The target is a TrbM/KikA/MpfK family conjugal transfer protein from Pseudomonas.

Target sequence: MKFNRVIAGAMLAGLFALPMPSWADDPCEVTLCMWGAFNGVRPSECSSSYKKYFSIIKKKRGKIRWDQTADAREQYLSKCPTAEKDPINKIQSKFGKALG

Starting antibody Fv, numbered sequentially along each chain: VH: QVQLTESGPGLVAPSQSLSITCTVSGFSLTKDHVHWVRQPPGKGLEWLVVIDEDGDEYYNSALKSRLSISKDNSKSQVFLKMNSLQTDDTAMYYCARKEKGRYWGQGTTLTVSS VL: DIELTQSPATLSVTPGDSVSLSCRASQSYLSIFHWYQQKSHESPRLLIKYISESVSGIPSRFSGSGSGTDFTLSINSVETEDFGMYFCQQSDFKDVTFGGGTKLEIK

Modelled complex:
Amino acid sequence: MKFNRVIAGAMLAGLFALPMPSWADDPCEVTLCMWGAFNGVRPSECSSSYKKYFSIIKKKRGKIRWDQTADAREQYLSKCPTAEKDPINKIQSKFGKALG
Amino acid sequence: QVQLTESGPGLVAPSQSLSITCTVSGFSLTKDHVHWVRQPPGKGLEWLVVIDEDGDEYYNSALKSRLSISKDNSKSQVFLKMNSLQTDDTAMYYCARKEKGRYWGQGTTLTVSS
Amino acid sequence: DIELTQSPATLSVTPGDSVSLSCRASQSYLSIFHWYQQKSHESPRLLIKYISESVSGIPSRFSGSGSGTDFTLSINSVETEDFGMYFCQQSDFKDVTFGGGTKLEIK
């Protein structure tokens, strides 16, 4: 999702023939949004991607397992075939063990 | 020591299919992505497709109906197929390693001509 | 979706000049951005990564800058080995797009 697509987010209900759920489960879109966040850019159309990324949590007996949480988040981002490892590593160093 | 080497048919008639192979050495296809990129004579670069470490594929949307990619990790080979060739598919075809972007093959020329 | 416009198409310079090559994206600065050099009869090579990061083995006279939709490759004191084509590349993690190129040639 691009920064200049704020209008596209507002237009989802009126202009698209396709259902919205495709963007909610797209590892490439989540990776793009998290890369933007790493670089200090958080457009509003990325809100669902932030929710998806930070909802990936590994727990044991009610406690968050941060090493396993970071690994699961990295594994999810790596499902995007166009993602490069250096951006993923940078995202994970800042956000991999965080809640937002 | 990283090398990528493309091999293909050189000359193909219109409407036929292209099959080209990228053979890699100095790295494992299970640890990096491989892209295909083409360059028509005297023109710029056009990205075609990527295959990642796990075998997931992502295609240039304008060409995806004619492209397929696959790989054989044990043979260190990546395969590109393109159907319904036309004369404007004439180009140098490169495979390239994704990480760092600095390892490109020398390319293989495809000429589409009757 | 992404279009990259490089300008000028051709840049004629004398060795020793300092030059800037421009690349403008049609949209999005969430993306990944690289510069490539391609000399005659050679494959492209990575020159600058992630807008401004240096690449091992590339002379320090090359630098990159930019933000938003406007990106610049700078070459301080052009040497004869620098003549050739320069391409920008942008990826939004769905598409990978190259610019049309700038030819750097001797005046």
């Amino acid at each position: 999702m691009k920064f200049n697509r704020v209008i596209a987010g507002a237009m989802l209900a009126g202009l698209f023939a396709l259902p919205m759920p495709s963007w909610a489960d797209d590892p490439c879109e989540v990776t793009l949004c998290m890369w933007g966040a790493f670089n200090g850019v958080r457009p509003s159309e990325c809100s669902s991607s932030y929710k998806k990324y930070f909802s990936i949590i590994k727990k044991k007996r009610g406690k968050i397992r941060w090493d396993q949480t970071a690994d699961a988040r990295e594994q999810y981002l790596s499902k995007c075939p166009t993602a490069e490892k250096d951006p993923i590593n940078k995202i994970q160093s800042k956000f991999g063990k965080a809640l937002g | 020591q990283v090398q990528l080497t493309e091999s293909g048919p050189g000359l193909v008639a219109p409407s036929q299919s292209l099959s080209i192979t990228c053979t890699v050495s100095g790295f494992s296809l299970t640890k990096d992505h491989v892209h295909w990129v083409r360059q028509p004579p005297g023109k710029g670069l056009e990205w075609l497709v990527v295959i990642d470490e796990d075998g997931d594929e992502y295609y240039n949307s304008a060409l995806k109906s004619r492209l397929s990619i696959s790989k054989d990790n044990s043979k260190s080979q990546v395969f590109l197929k393109m159907n319904s060739l036309q004369t404007d598919d004439t180009a140098m075809y490169y495979c390239a390693r994704k990480e760092k972007g600095r390892y490109w093959g020398q390319g293989t020329t495809l000429t589409v001509s009757s | 979706d992404i279009e990259l416009t490089q300008s000028p198409a051709t840049l004629s310079v004398t060795p020793g000049d300092s030059v800037s090559l421009s690349c403008r994206a049609s949209q999005s600065y969430l993306s990944i951005f690289h510069w490539y050099q391609q000399k005659s009869h050679e494959s492209p090579r990575l020159l600058i990564k992630y807008i401004s990061e240096s690449v091992s083995g590339i002379p320090s006279r090359f630098s990159g800058s930019g933000s938003g939709t406007d990106f610049t490759l700078s070459i301080n004191s052009v040497e004869t080995e620098d003549f050739g084509m320069y391409f920008c590349q942008q990826s939004d993690f769905k598409d990978v797009t190259f610019g049309g190129g700038t030819k750097l040639e001797i005046k």

All structures and binding changes here are computed predictions, not laboratory observations.

The first variant is VH H33F/V50I with VL D92I; the predicted verdict is strongly detrimental. In the parent, VH H33 hydrogen-bonds to the backbone of target P81, VH V50 rests against that proline, and VL D92 touches target L32. Phenylalanine cannot make the hydrogen bond, but the variant has no reliable docked structure, so the cause is uncertain. The parent stays.

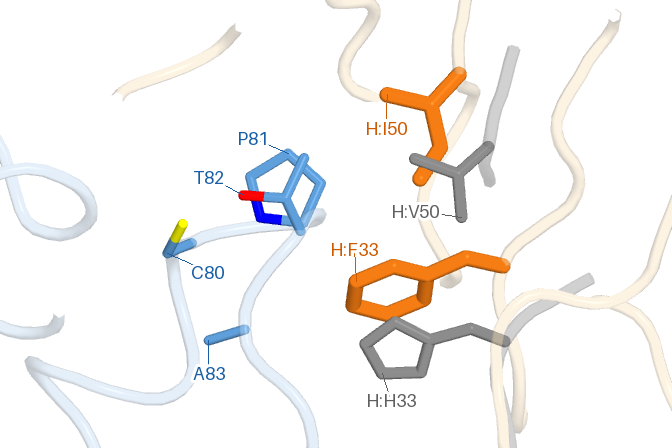
VH H33F/V50I beside target C80 to A83, with old side chains gray, new ones orange and target residues blue. These views use one predicted model apiece and draw its polar contacts as dashes; the text counts only contacts that most of the models share.

Change: VL S31A/S91N. Predicted effect on the binder's hold: tighter. VL S91 has no steady contact, whereas the longer asparagine hydrogen-bonds to the backbone of target T82. Position 31 only grazes the target with either residue. The new bond plausibly outweighs the packing lost by VL L30 on target L32 and by VL I32 on target W35, though neither mutation is tested alone. This variant becomes the parent.

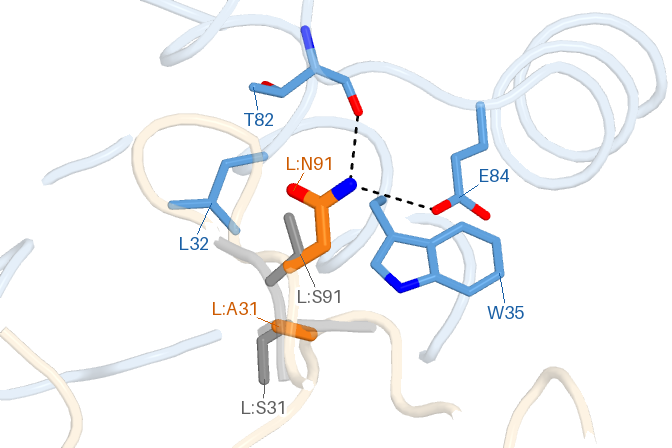
VL S31A/S91N with target L32, W35, T82 and E84.

VH E99G with VL N91T/D95Q is expected to weaken binding greatly. Glycine removes the VH E99 side chain, which lies against target E84 and K85, and threonine may be too short to keep VL N91's bond to target T82. VL D95 has no steady contact to lose. No dependable binding arrangement emerges to check either idea, and the mutations are dropped.

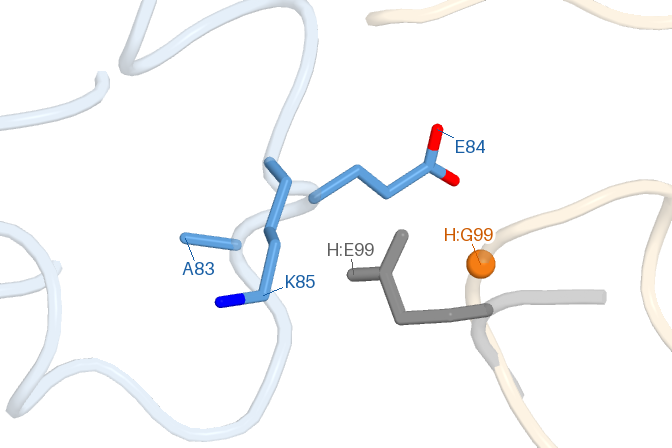
VH E99G with target A83, E84 and K85.

For VH Y58V/E99Y with VL F93A, the binding outlook is likely very negative. VL F93 in CDR-L3 fills a largely nonpolar patch formed by target C28, T31, L32, W35, A83 and P87, and its backbone hydrogen-bonds to target T82. Alanine reaches only target C28 and E29. VH Y99 loses the bond to the target K85 backbone, VH V58 loses target C28, and framework VH W47 leaves target T82. Removing the phenyl ring probably matters, but it is one loss among several. The parent is kept.

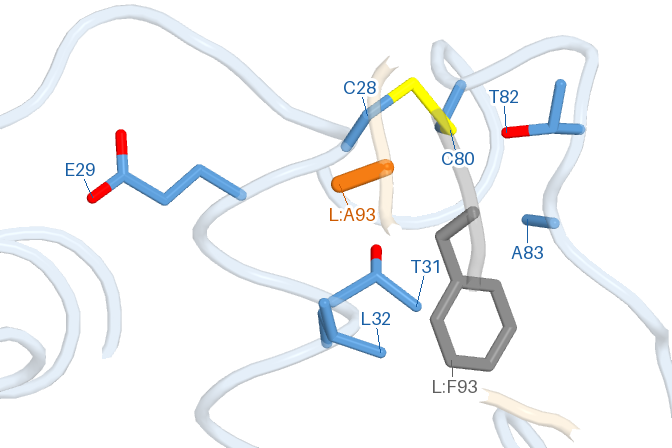
VL F93A with target C28, E29, T31, L32, C80, T82 and A83.

Next is VH Y58L alone; the computed verdict is beneficial. This CDR-H2 tyrosine contacts target C28, P81 and T82, and leucine keeps only the latter two. The contacts do not explain the gain, although a compact aliphatic side chain may fit this loop more comfortably than a phenol. VH L58 is carried forward.

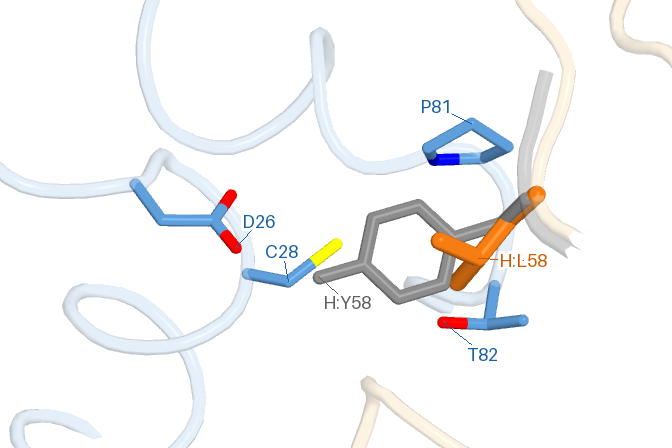
VH Y58L with target D26, C28, P81 and T82.

Change: VH D32Y/D56G with VL K94R. Modelled effect on the hold: looser. VL K94 forms salt bridges with target D26 and E29, while arginine here merely brushes target E29 and T82. VH K98 also loses its bond to the target A83 backbone. VH position 32 has no steady contact before or after, and VH position 56 remains marginal. The missing polar contacts may explain the decline, and the parent is unchanged.

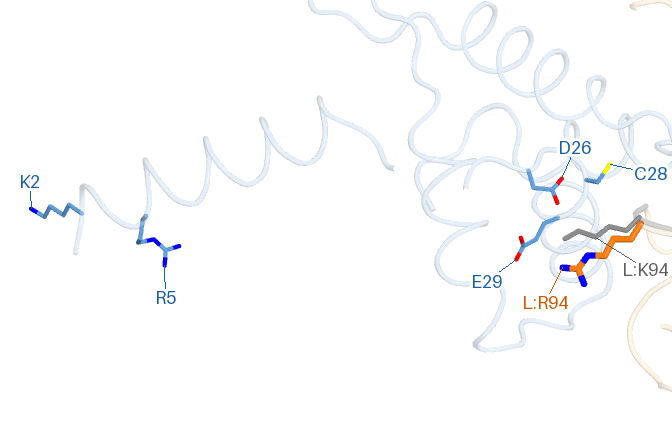
VL K94R with target K2, R5, D26, C28 and E29.

VL A31G/I32V/K94R is expected to improve binding. This time VL R94 holds a salt bridge with target D26, though not with E29. In CDR-L1, VL G31 stays at the fringe, and VL V32 leans on target W35 where isoleucine met target E84 and P87. VL L30 gains packing against target L32 and P43, and VL N91 adds a hydrogen bond to target E84. Smaller side chains may let the loop settle better. Since K94R appears in both a loss and a gain, its own effect is unresolved. All three mutations join the parent.

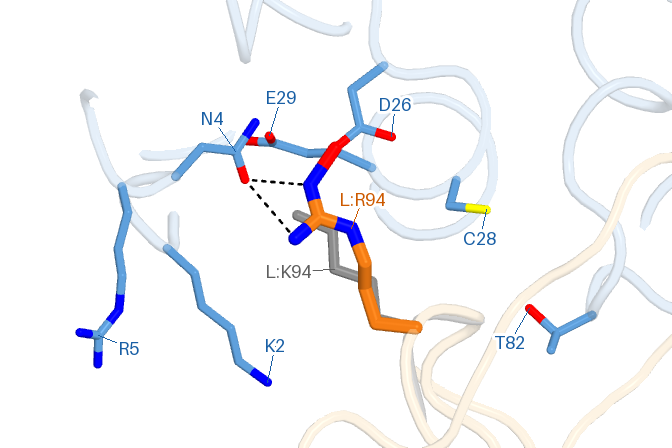
VL K94R with target K2, N4, R5, D26, C28, E29 and T82.

For VH H33Q/D56G, the binding outlook is likely neutral. Glutamine preserves histidine's hydrogen bond to the target P81 backbone and adds one to target A83, but gives up the ring's packing on the proline. VH K98 meanwhile loses its bonds to target P81 and T82, so gains and losses may cancel. VH D56 has only a glancing contact to give up. The parent stays.

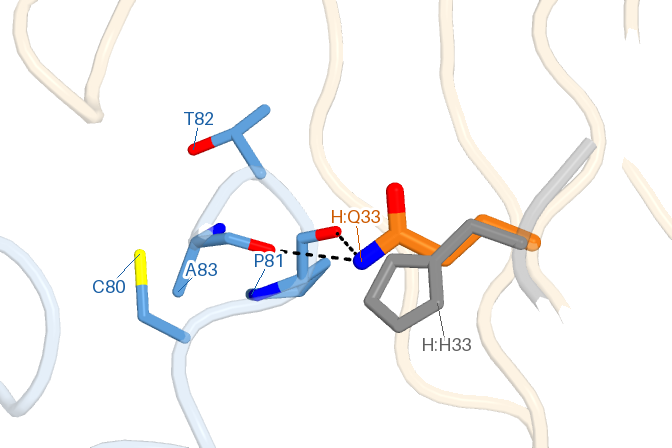
VH H33Q with target C80, P81, T82 and A83.

VH E57T is assessed alone; the predicted verdict is inconsequential. Both glutamate and threonine just skim target P81, suggesting that the charge at this edge of CDR-H2 matters little. The mutation is not kept.

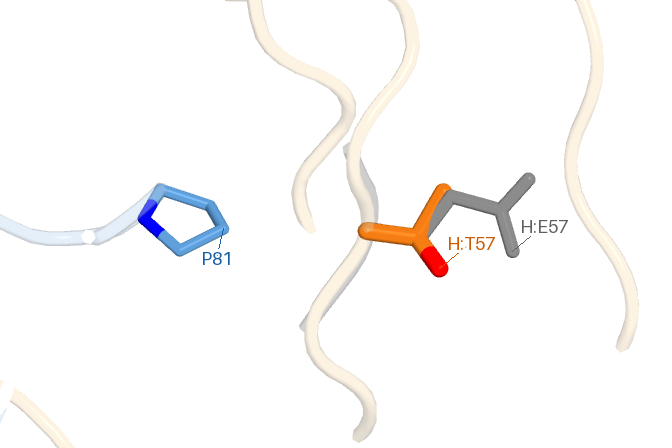
VH E57T beside target P81.

Change: VH D52N. Predicted effect on the hold: neither tighter nor looser. Asparagine is about the size of aspartate and sits against target P81 in the same way, so the negative charge seems dispensable. VH K98 loses its bonds to target P81 and T82 and its packing on target E84, at no evident cost. The parent keeps VH D52.

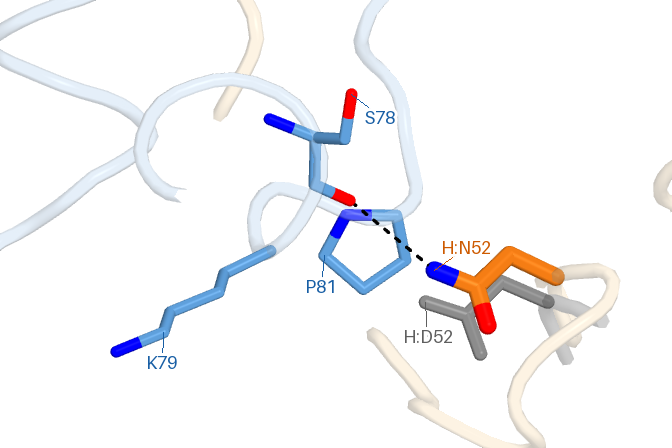
VH D52N with target S78, K79 and P81.

VH V50K with VL E53Q/D92V is expected to weaken binding sharply. Lysine puts a long, charged side chain where VH V50 meets the nonpolar ring of target P81. VL E53Q removes a negative charge near target D86, but also the charge that pairs with target K90. VL D92V alters a contact with target L32. The complex cannot be modelled with confidence, so these remain possible causes only. The variant is discarded.

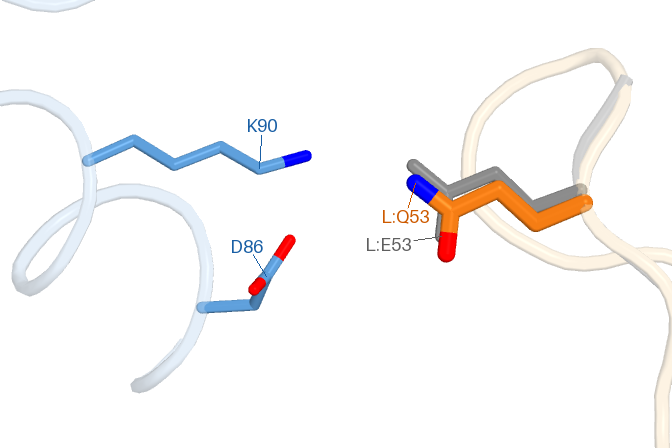
VL E53Q near target D86 and K90, with the variant laid onto the parent's pose.

For VH V50L/D52W with VL D92W, the binding outlook is likely very negative. All three mutations add bulk at existing contacts, the VH pair against target P81 and the VL one against target L32. Crowding is plausible, but again there is no trustworthy structure. Every variant that changes VH V50 also changes VL D92, so their effects cannot be separated. The parent stands.

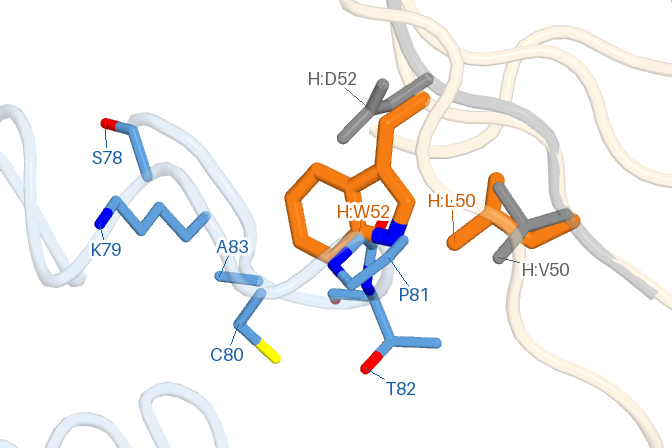
VH V50L/D52W near target S78 to A83, with the variant laid onto the parent's pose.

Next is VH R102L with VL G31V/Y50K; the computed verdict is strongly detrimental. Target E84 loses both its salt bridge with VH R102 and its hydrogen bond with VL Y50, whose ring also covers target E84, D86 and P87. The binder shifts, and VH W47 and K98 lose contacts with the target's P81–T82 segment. New salt bridges, from VL K50 to target D86 and VL R94 to target E29, do not compensate, nor does VL V31 settling against target W35 and P87. Stripping partners from E84 may be the main cost. None of the mutations is kept.

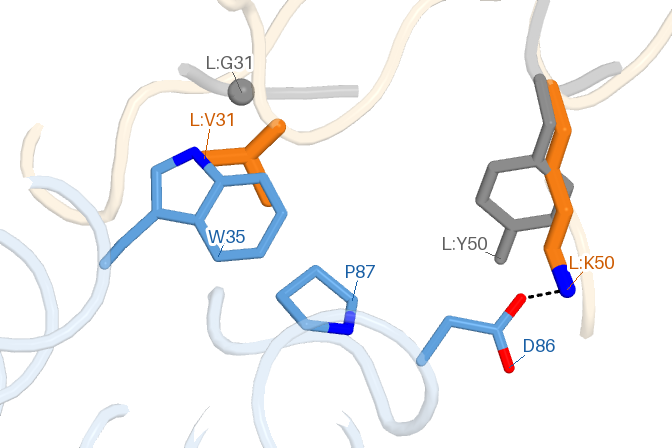
VL G31V/Y50K with target W35, D86 and P87, with the parent laid onto the variant's pose.

Change: VH K31S/D52N/K100S. Modelled effect on the hold: essentially none. Neither lysine has a steady contact in the parent. VH S31 gains a hydrogen bond through its backbone to target K85, and VH N52 still meets target P81, but VH H33 no longer packs there. These small shifts seem to balance, and the parent remains.

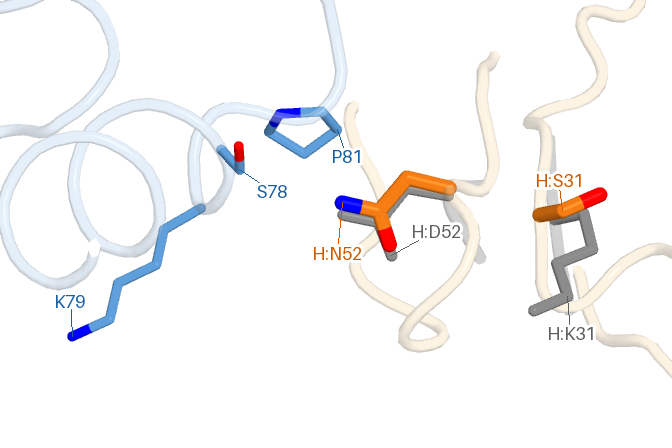
VH K31S/D52N with target S78, K79 and P81.

VH E57T/K100S is expected to leave binding about as is. VH T57 again only skims target P81, and VH position 100 stays out of steady contact. The salt bridge from VH R102 to target E84 disappears without a clear penalty, which suggests that its loss alone does not explain the VH R102L variant. The parent is retained.

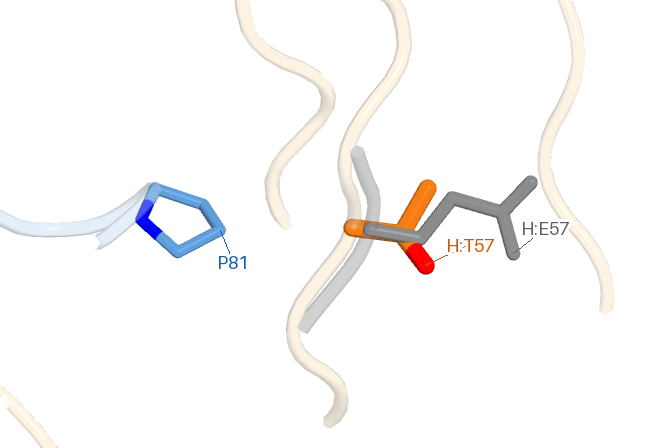
VH E57T beside target P81.

The best design carries VH Y58L and VL S31G/I32V/S91N/K94R. It has a confidently modelled interface and is predicted to bind far better than the start.

Final sequence: VH: QVQLTESGPGLVAPSQSLSITCTVSGFSLTKDHVHWVRQPPGKGLEWLVVIDEDGDELYNSALKSRLSISKDNSKSQVFLKMNSLQTDDTAMYYCARKEKGRYWGQGTTLTVSS VL: DIELTQSPATLSVTPGDSVSLSCRASQSYLGVFHWYQQKSHESPRLLIKYISESVSGIPSRFSGSGSGTDFTLSINSVETEDFGMYFCQQNDFRDVTFGGGTKLEIK

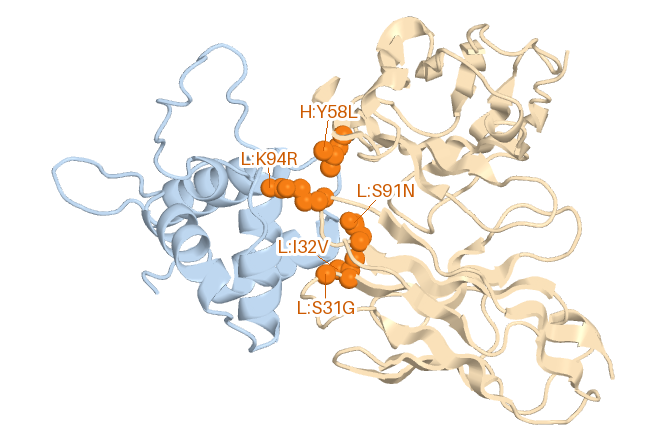
The final complex, with the target pale blue, the binder pale orange and side chains that differ from the start as orange spheres.

The predictions favor a binder built around the target's P81–E84 loop. Target P81 takes modestly sized neighbors: VH H33, V50, D52 and L58, with leucine preferred over tyrosine at VH 58. The loop's backbone is met by hydrogen-bonding side chains at VH H33, VH K98 and VL N91, while VH E99 engages target K85. Target E84 is surrounded by donors, namely VL H34, Y50 and N91, with VH R102 an apparently less critical partner.

The nonpolar patch around target L32 and W35 suits an aromatic ring at VL F93 and aliphatic side chains at VL L30 and V32, alongside a small residue at VL 31. At the rim, a positive residue at VL 94 pairs with target D26, and a negative one at VL 53 with target K90. VH 31, 56, 57 and 100 tolerate the substitutions tried, as does VH 52 for asparagine.

The predictions argue against enlarging VH V50 while making VL D92 hydrophobic, shrinking VL F93, and replacing VH E99 or VL Y50. Each of these is seen only in combination with other mutations, so they are cautions rather than isolated effects.